Client: Which surface of the target does this antibody cover?

Consultant: The target is a DNA-binding transcriptional repressor, and the antibody Fv covers a face of strands rich in aromatic side chains, along with neighboring loops. The structures and binding effects here may be believable, but all are computed, not measured.

Client: The target sequence is: MATGTVKWFNSTKGFGFIQPDNGGQDVFVHISAVERAGLSTLNEGQKVNYEIEQDRRTGKSSAGSLSKAG

The starting antibody is: VH: QVQLVQSGAEVKKPGSSVKVSCKASGGSSGYYAINWVRQAPGQGLEWMGGIITFLDSTNYAQKFQGRVTITADKSTSTAYMELSSLRSEDTAVYYCAREPLGRSSDKDAIDVWGQGTTVTVSS VL: QSVLTQPPSASGTPGQRVTISCSGSSSIMGRGPINWYQQLPGTAPKLLIYDDNKRPSGVPDRFSGSKSGTSASLAISGLQSEDEADYYCAAWDSRLLATVFGGGIKLTVL

Predicted starting complex, target first:
């Protein structure tokens, strides 16, 4: 389980990026992961908990298991 | 004003590759995507893929997956599209086009197009 | 084979009002805005209408856009000979992360 800050999210485009709190590469997040977490969108500056998931077809990593962080 | 200037026309043989450049000038600051769209003679517009330049994030149309590579050089504000294993049906005008990425209230559209690069594939 | 469908051609005479259509599934037409591009002969496309009905600076107000249900329309009032062009509707598919263009419609001014 990791924590990060939403760097940018565009609900029309259906994706965004999370800046990890511990540094490292920004993490891609698709709107489908946001919807699975019961959220309608993400906002720039929002703190989130997430897990790195890997797409088996492409090998690309993305954020999943999202939740708001306090 | 933002302008996109593309490299010149190319004549290629089947089986070769082509790499087209797209240089942004005139204040191309901020976050944007560069899209690549082609148009075969007498045909419509076909999206090939794009790159979000500030993240080096690429996405490709399924039809071109494995043959197209899109890159960007942030220091020169230049994007590149390379199409490999060329065939005669790849003869087309290839456009780069900018799409601003900002707050969700901003323009959600490709708003600036390059002049196009004609690629002719013939033996 | 385009997920956005346009008739292949339309025509009108100078001074008339013409309407150019674009249709698609609710998953495309209901999720985000439709944009319109004008392509004059021998030139690159140009953004004509964005966000369903907004005009960029420099586009005359005789061009207007609308969207209802699974259909979008571009209307051109006071048709002029310089309006002879190809017109494309476009949308972003957020599930595929891809731009989708309609097949285009060739407008002839008689």
């Amino acid at each position: 389980m990791a924590t990060g800050t939403v760097k940018w999210f565009n609900s029309t485009k259906g994706f965004g990026f999370i800046q990890p709190d511990n540094g490292g590469q920004d993490v891609f997040v698709h709107i489908s992961a946001v919807e699975r977490a019961g959220l309608s969108t993400l906002n720039e500056g929002q703190k989130v908990n997430y897990e790195i998931e890997q797409d088996r077809r492409t090998g690309k990593s993305s954020a999943g298991s999202l939740s708001k962080a306090g | 004003q933002v302008q996109l200037v593309q490299s010149g026309a190319e004549v290629k043989k089947p089986g070769s590759s082509v790499k087209v450049s797209c240089k942004a000038s005139g204040g191309s600051s901020g976050y944007y995507a560069i899209n690549w769209v082609r148009q075969a003679p007498g045909q419509g517009l076909e999206w090939m893929g794009g790159i979000i330049t500030f993240l080096d994030s690429t996405n490709y149309a399924q039809k071109f997956q494995g043959r197209v590579t899109i890159t960007a050089d942030k220091s020169t504000s230049t994007a590149y599209m390379e199409l490999s294993s060329l065939r005669s049906e790849d003869t087309a005008v290839y456009y780069c086009a900018r799409e601003p990425l900002g707050r969700s209230s901003d323009k959600d559209a490709i708003d600036v197009w390059g002049q196009g690069t004609t690629v002719t594939v013939s033996s | 084979q385009s997920v956005l469908t346009q008739p292949p051609s339309a025509s009108g005479t100078p001074g008339q009002r013409v309407t150019i259509s674009c249709s698609g599934s609710s998953s495309i037409m209901g999720r985000g805005p439709i944009n319109w591009y004008q392509q004059l002969p021998g030139t690159a496309p140009k953004l004509l209408i964005y966000d369903d009905n907004k005009r960029p600076s420099g586009v005359p107000d005789r061009f207007s856009g609308s969207k209802s249900g699974t259909s979008a329309s571009l209307a051109i009032s006071g048709l002029q000979s310089e309006d002879e062009a190809d017109y494309y509707c476009a949308a972003w598919d957020s599930r595929l992360l891809a731009t989708v263009f309609g097949g285009g419609i060739k407008l002839t001014v008689l």

Numbering runs sequentially along each chain, not by an antibody scheme. What happens with light-chain M29I and W92R?

Consultant: Light-chain Met29 has no stable contact, while Trp92, in CDR-L3, lies against target Lys13 and Phe15 and hydrogen-bonds to the Lys13 backbone. The calculation disfavors this step relative to the baseline, the best design so far. No reliable pose emerges. Losing the aromatic ring is a plausible cause, but the replacements are not separated.

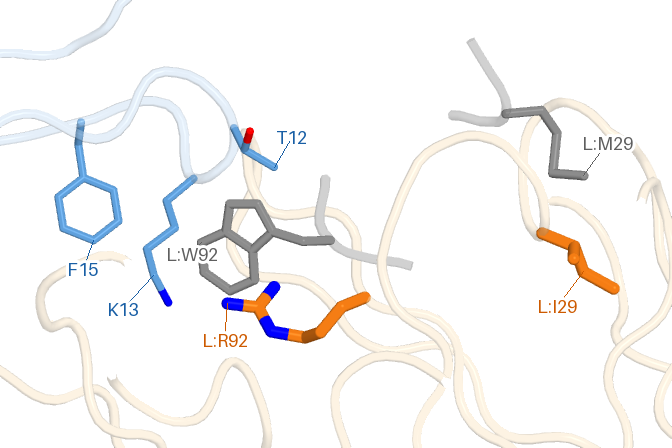
Light-chain W92R and M29I are shown near target Thr12, Lys13 and Phe15, with old side chains gray, new ones orange and target residues blue. In every panel, a dashed line is a polar contact in that particular model; the text follows the consensus of the predictions, so the two can differ.

Client: What about heavy-chain D108G with light-chain R95K?

Consultant: Heavy-chain Asp108, in CDR-H3, touches and hydrogen-bonds to target Thr12; light-chain Arg95 grazes target His30. The result is about even, so the baseline stays. The glycine only brushes target Lys13, and the lysine has no lasting contact, suggesting that the bond is dispensable.

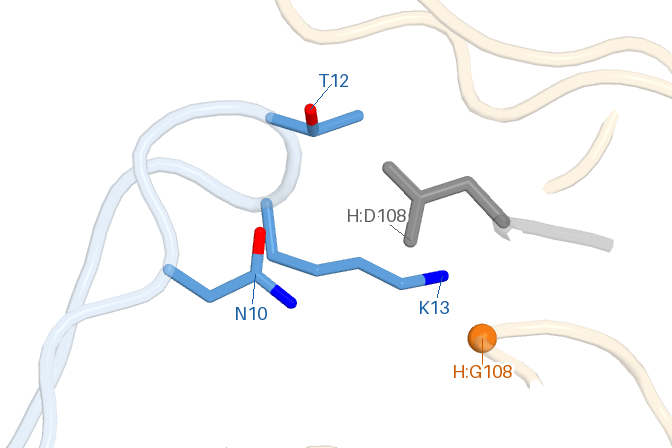
Heavy-chain D108G is shown with target Asn10, Thr12 and Lys13.

Client: And heavy-chain E99R with light-chain R95N?

Consultant: Heavy-chain Glu99, in CDR-H3, forms a salt bridge with target Lys13, and light-chain Arg95 skims target His30. This pair is disfavored and yields no trustworthy pose. Placing a positive charge beside that lysine probably turns attraction into repulsion, though either replacement could contribute.

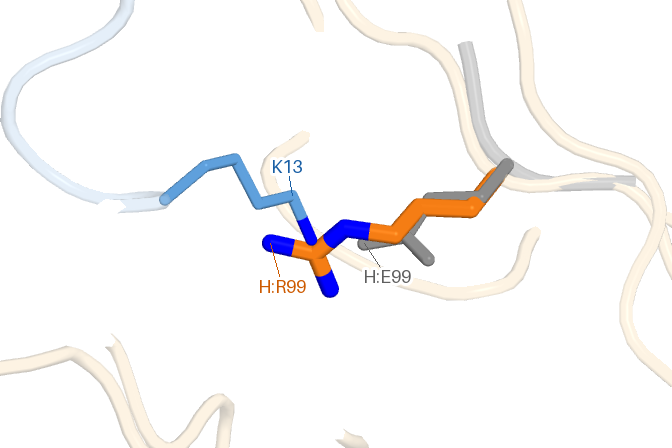
Heavy-chain E99R is overlaid on the earlier pose beside target Lys13.

Client: How do heavy-chain D108K and light-chain R95F fare?

Consultant: The old residues again meet target Thr12 and, faintly, His30. The calculation has no real preference. The lysine finds no steady partner and the phenylalanine only grazes target His30, so both positions seem tolerant here.

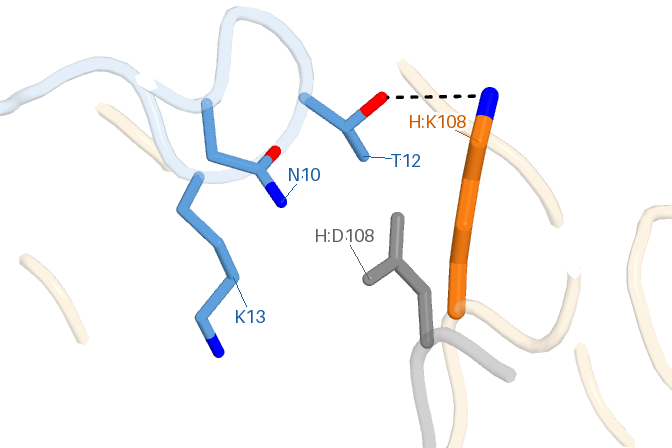
Heavy-chain D108K appears with target Asn10, Thr12 and Lys13.

Client: What of heavy-chain S57T and D106K?

Consultant: Heavy-chain Ser57, in CDR-H2, brushes target Phe17, while heavy-chain Asp106 has no regular contact. This step comes out level with the baseline. The threonine rests on target Phe17 and the lysine stays unengaged; the added packing apparently matters little.

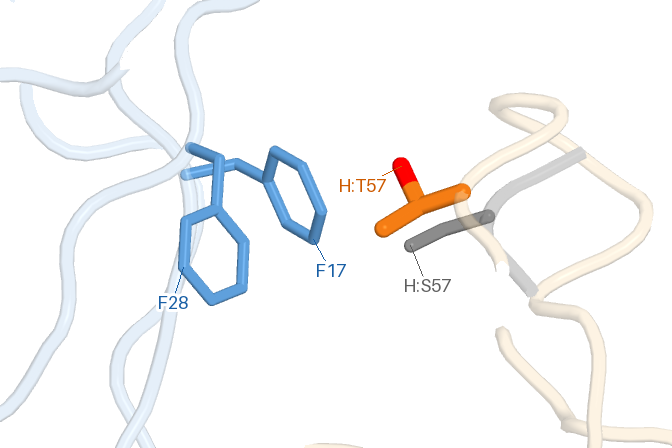
Heavy-chain S57T is drawn beside target Phe17 and Phe28.

Client: And heavy-chain G102I alone?

Consultant: This CDR-H3 glycine lightly touches target Trp8 and Asn10. The replacement is neither favored nor disfavored. Isoleucine settles against target Trp8, showing that extra contact need not improve predicted binding.

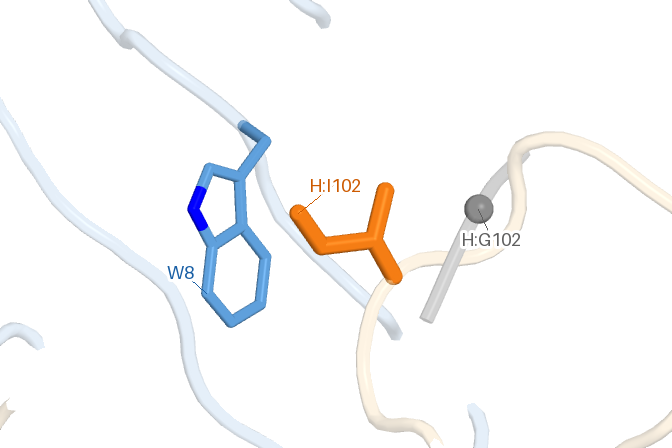
Heavy-chain G102I is shown beside target Trp8.

Client: What do heavy-chain L101F and light-chain S94W do?

Consultant: Heavy-chain Leu101 leans on target Trp8, and the backbone of light-chain Ser94 hydrogen-bonds to target His30. The calculation is essentially indifferent. The phenylalanine reaches target Trp8 and Phe15, while the tryptophan keeps the bond and covers target His30 and Ile31. These contacts do not explain the lack of gain.

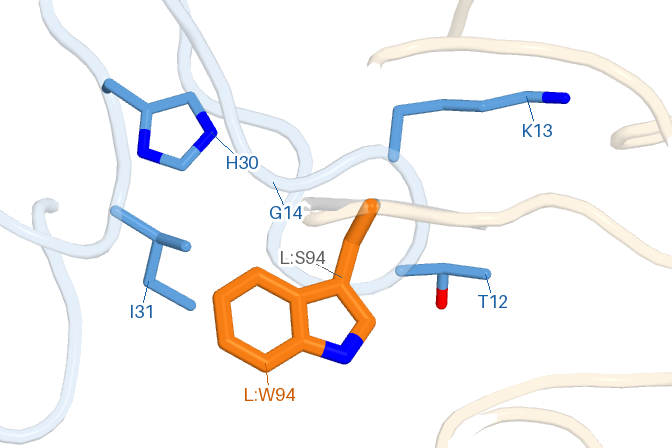
Light-chain S94W appears with target Thr12, Lys13, Gly14, His30 and Ile31.

Client: How about heavy-chain D108T with light-chain W92Y?

Consultant: The aspartate bonds to target Thr12, and the tryptophan engages target Lys13 and Phe15. The outcome hardly changes, leaving the starting design as the baseline. Both new residues touch and hydrogen-bond to target Lys13. Tyrosine, also an aromatic hydrogen-bond donor, seems an adequate substitute for tryptophan.

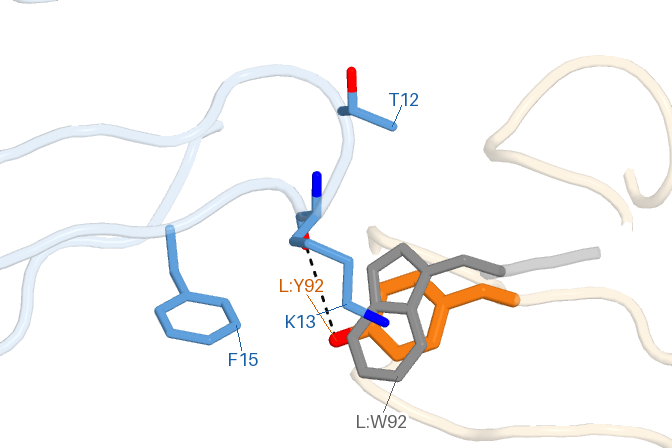
Light-chain W92Y is drawn with target Thr12, Lys13 and Phe15.

Client: What happens with heavy-chain S28T and I52L?

Consultant: Heavy-chain Ser28, in CDR-H1, has no stable contact; Ile52, in CDR-H2, sits against target Phe15. The calculation favors the pair, which becomes the baseline. Neither new residue steadily touches the target. However, heavy-chain Tyr31 gains target Trp8 and Phe17, and heavy-chain Phe54 gains target Phe15, while heavy-chain Leu101 leaves target Trp8 and light-chain Leu97 leaves target Phe28. The benefit may come from this rearranged aromatic packing.

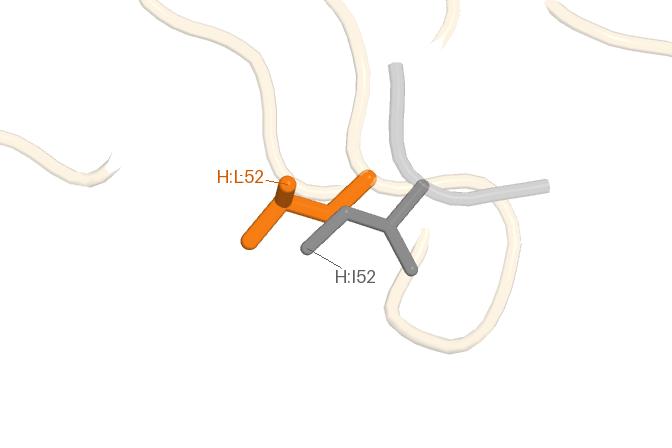
Heavy-chain I52L is shown with the old binder overlaid on the new pose.

Client: And heavy-chain Y32V with light-chain G32S?

Consultant: Heavy-chain Tyr32 has no lasting contact, and light-chain Gly32, in CDR-L1, grazes target Thr12. This step is favored, and both replacements carry forward. Their own contacts are unchanged, but the pose shifts. Heavy-chain Tyr31 adds packing with target Lys7 and a hydrogen bond to target Asp26, and light-chain Trp92 reaches target Thr12. These gains may outweigh the contacts that heavy-chain Gly102 and Arg103 lose with target Asn10, Trp8 and Glu44.

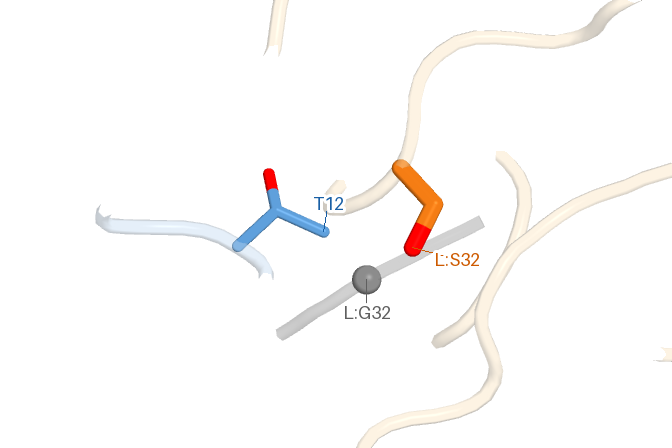
Light-chain G32S appears beside target Thr12.

Client: What about heavy-chain L101D and D108S?

Consultant: Heavy-chain Leu101 now nestles among target Trp8, Lys13 and Phe15, and heavy-chain Asp108 hydrogen-bonds to target Asn10. The calculation strongly disfavors this pair. The new aspartate keeps only target Trp8, and the serine scarcely reaches target Asn10. A charge among aromatic rings is probably costly, though the lost bond may also matter.

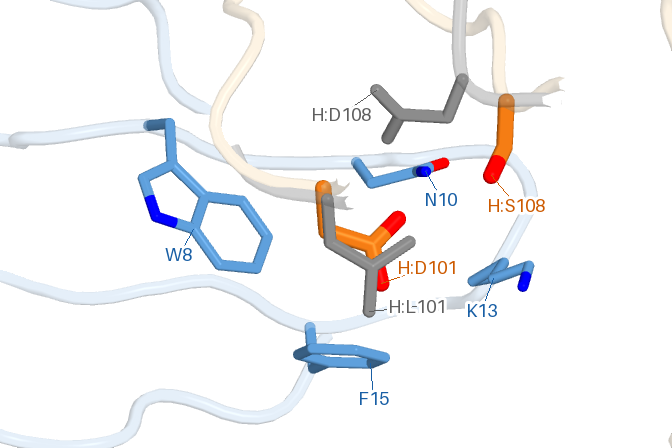
Heavy-chain L101D and D108S are shown with target Trp8, Asn10, Lys13 and Phe15.

Client: How does heavy-chain R103G fare?

Consultant: This CDR-H3 arginine only skims target Trp8, Phe9 and Asn10. Glycine is favored and joins the baseline. It still brushes target Trp8, and the backbone of heavy-chain Leu101 gains a hydrogen bond to target Asn10. Removing a bulky, little-used side chain may let the loop settle.

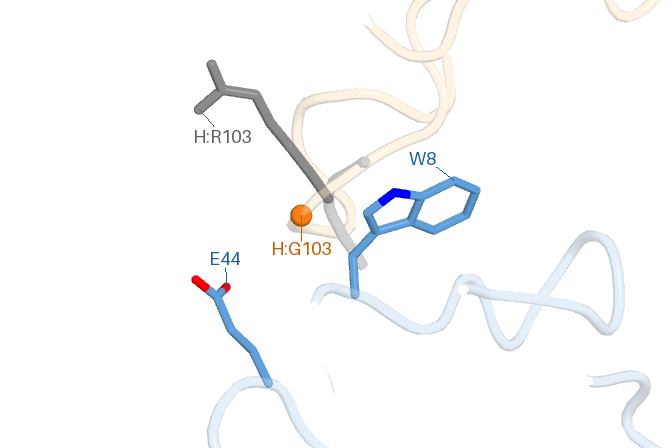
Heavy-chain R103G is drawn with target Trp8 and Glu44.

Client: And heavy-chain F54V with light-chain S32I?

Consultant: Heavy-chain Phe54, in CDR-H2, lies against target Phe15 and Phe17; light-chain Ser32 grazes target Thr12. The step is heavily disfavored. Neither new residue holds a contact, the pose shifts, and heavy-chain Tyr31 loses target Lys7, Phe17 and Asp26. Valine may be too short to replace the ring, but losing the serine could also be responsible.

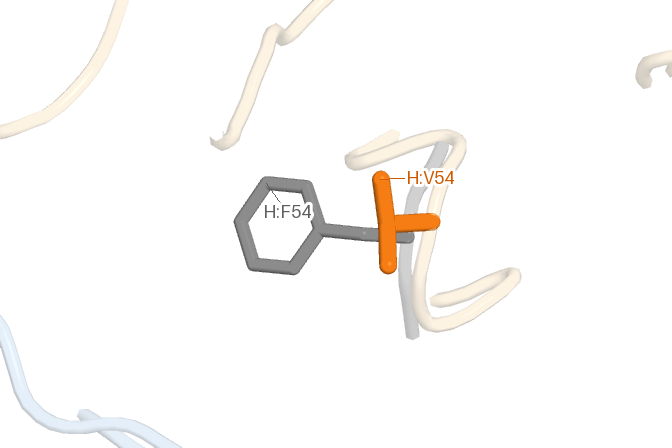
Heavy-chain F54V is shown with the old binder placed on the new pose.

Client: What does light-chain S32G do by itself?

Consultant: It restores glycine where the serine lightly touches target Thr12. The calculation disfavors it by a wide margin. Glycine makes no steady contact and the pose moves: heavy-chain Tyr31 loses target Lys7 and Asp26, and light-chain Trp92 loses target Thr12. This isolates the serine as important, perhaps because it restrains its loop.

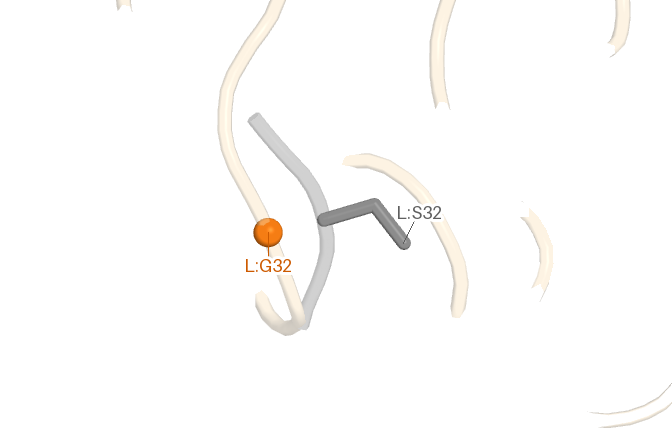
Light-chain S32G appears with the old binder superimposed on the new pose.

Client: What of heavy-chain G103S with light-chain P33A?

Consultant: The glycine brushes target Trp8, and the proline, in CDR-L1, rests on target Thr12. Together the replacements are strongly disfavored. Serine just reaches target Trp8 and Asn10, and alanine only grazes Thr12. The pose shifts, parting heavy-chain Phe54 from target Phe15 and breaking the bond from heavy-chain Leu101 to target Asn10. Glycine and proline both shape backbones, so either loss could be the cause.

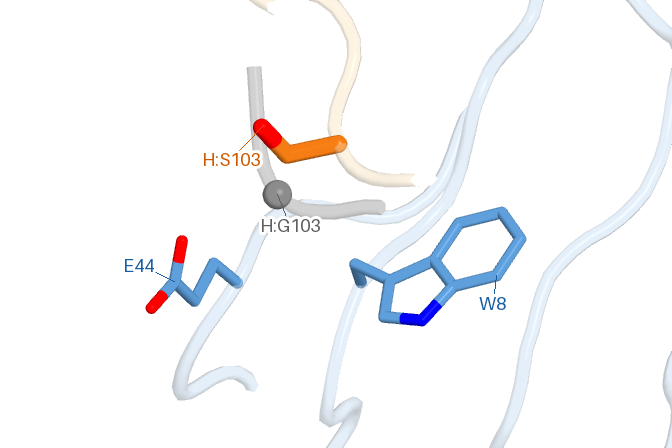
Heavy-chain G103S is shown with target Trp8 and Glu44.

Client: How about heavy-chain L52F and G103R?

Consultant: In this baseline the leucine contacts target Phe15, and the glycine skims target Trp8. The calculation finds little difference, so neither replacement is kept. Phenylalanine touches target Lys13 and Phe15, arginine has no stable partner, and heavy-chain Leu101 loses its bond to target Asn10. The added packing may offset that loss.

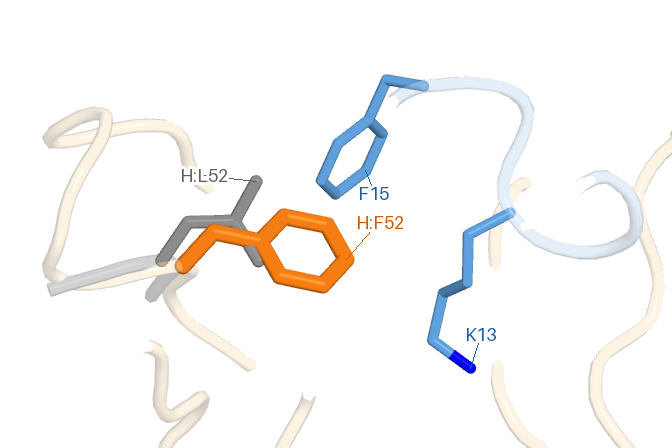
Heavy-chain L52F is drawn beside target Lys13 and Phe15.

Client: And heavy-chain Y31S with G102V?

Consultant: Heavy-chain Tyr31, in CDR-H1, contacts target Lys7, Trp8 and Phe17 and hydrogen-bonds to Asp26; the glycine grazes target Trp8. This step is disfavored. The pose is different, with neither new residue steadily engaged. Losing the tyrosine seems the likelier cause, since heavy-chain position 102 tolerates isoleucine, albeit in an earlier baseline.

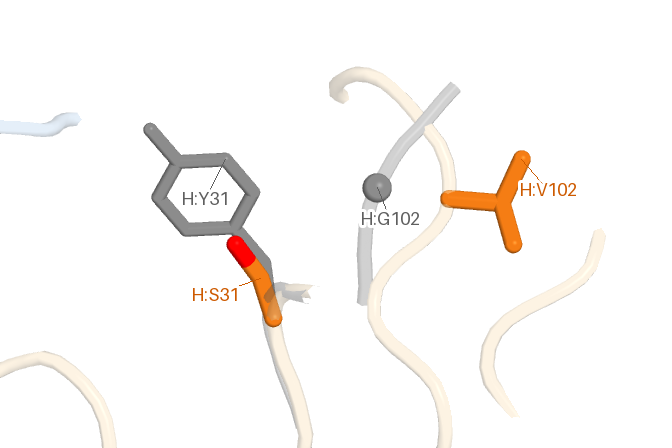
Heavy-chain Y31S and G102V are shown with the old binder overlaid on the new pose.

Client: Which design is best overall?

Consultant: It carries heavy-chain S28T, Y32V, I52L and R103G with light-chain G32S. The calculation strongly favors it over the start, with moderate confidence in its predicted interface.

Its sequence is: VH: QVQLVQSGAEVKKPGSSVKVSCKASGGTSGYVAINWVRQAPGQGLEWMGGILTFLDSTNYAQKFQGRVTITADKSTSTAYMELSSLRSEDTAVYYCAREPLGGSSDKDAIDVWGQGTTVTVSS VL: QSVLTQPPSASGTPGQRVTISCSGSSSIMGRSPINWYQQLPGTAPKLLIYDDNKRPSGVPDRFSGSKSGTSASLAISGLQSEDEADYYCAAWDSRLLATVFGGGIKLTVL

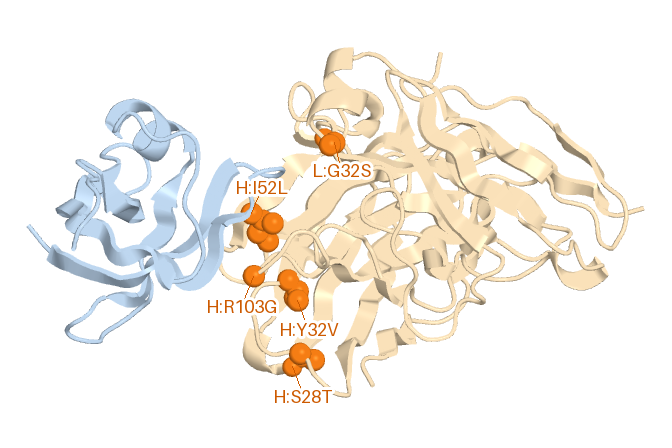
The final complex shows the target in pale blue, the binder in pale orange and side chains differing from the start as orange spheres.

Client: So what does this target want from a binder?

Consultant: The predictions favor aromatic and nonpolar side chains over target Trp8, Phe15, Phe17 and Phe28, supplied by heavy-chain Tyr31, Leu52, Phe54, Leu55 and Leu101. Polar contacts border that patch: heavy-chain Tyr31 with target Asp26, heavy-chain Glu99 with target Lys13, and heavy-chain Asp108 and the Leu101 backbone with target Asn10. Light-chain Pro33 and an aromatic residue at light-chain 92 cover the target loop around Thr12. Light-chain Ser32 and heavy-chain Gly103 are favored despite scant contact, probably through loop shape.

The predictions argue against glycine at light-chain 32. Less certainly, because the replacements come in pairs, they discourage charge at heavy-chain 101 or light-chain 92, a positive residue at heavy-chain 99, small side chains at heavy-chain 31 or 54, and losing light-chain Pro33. Simply adding bulk at the edges brings no predicted gain.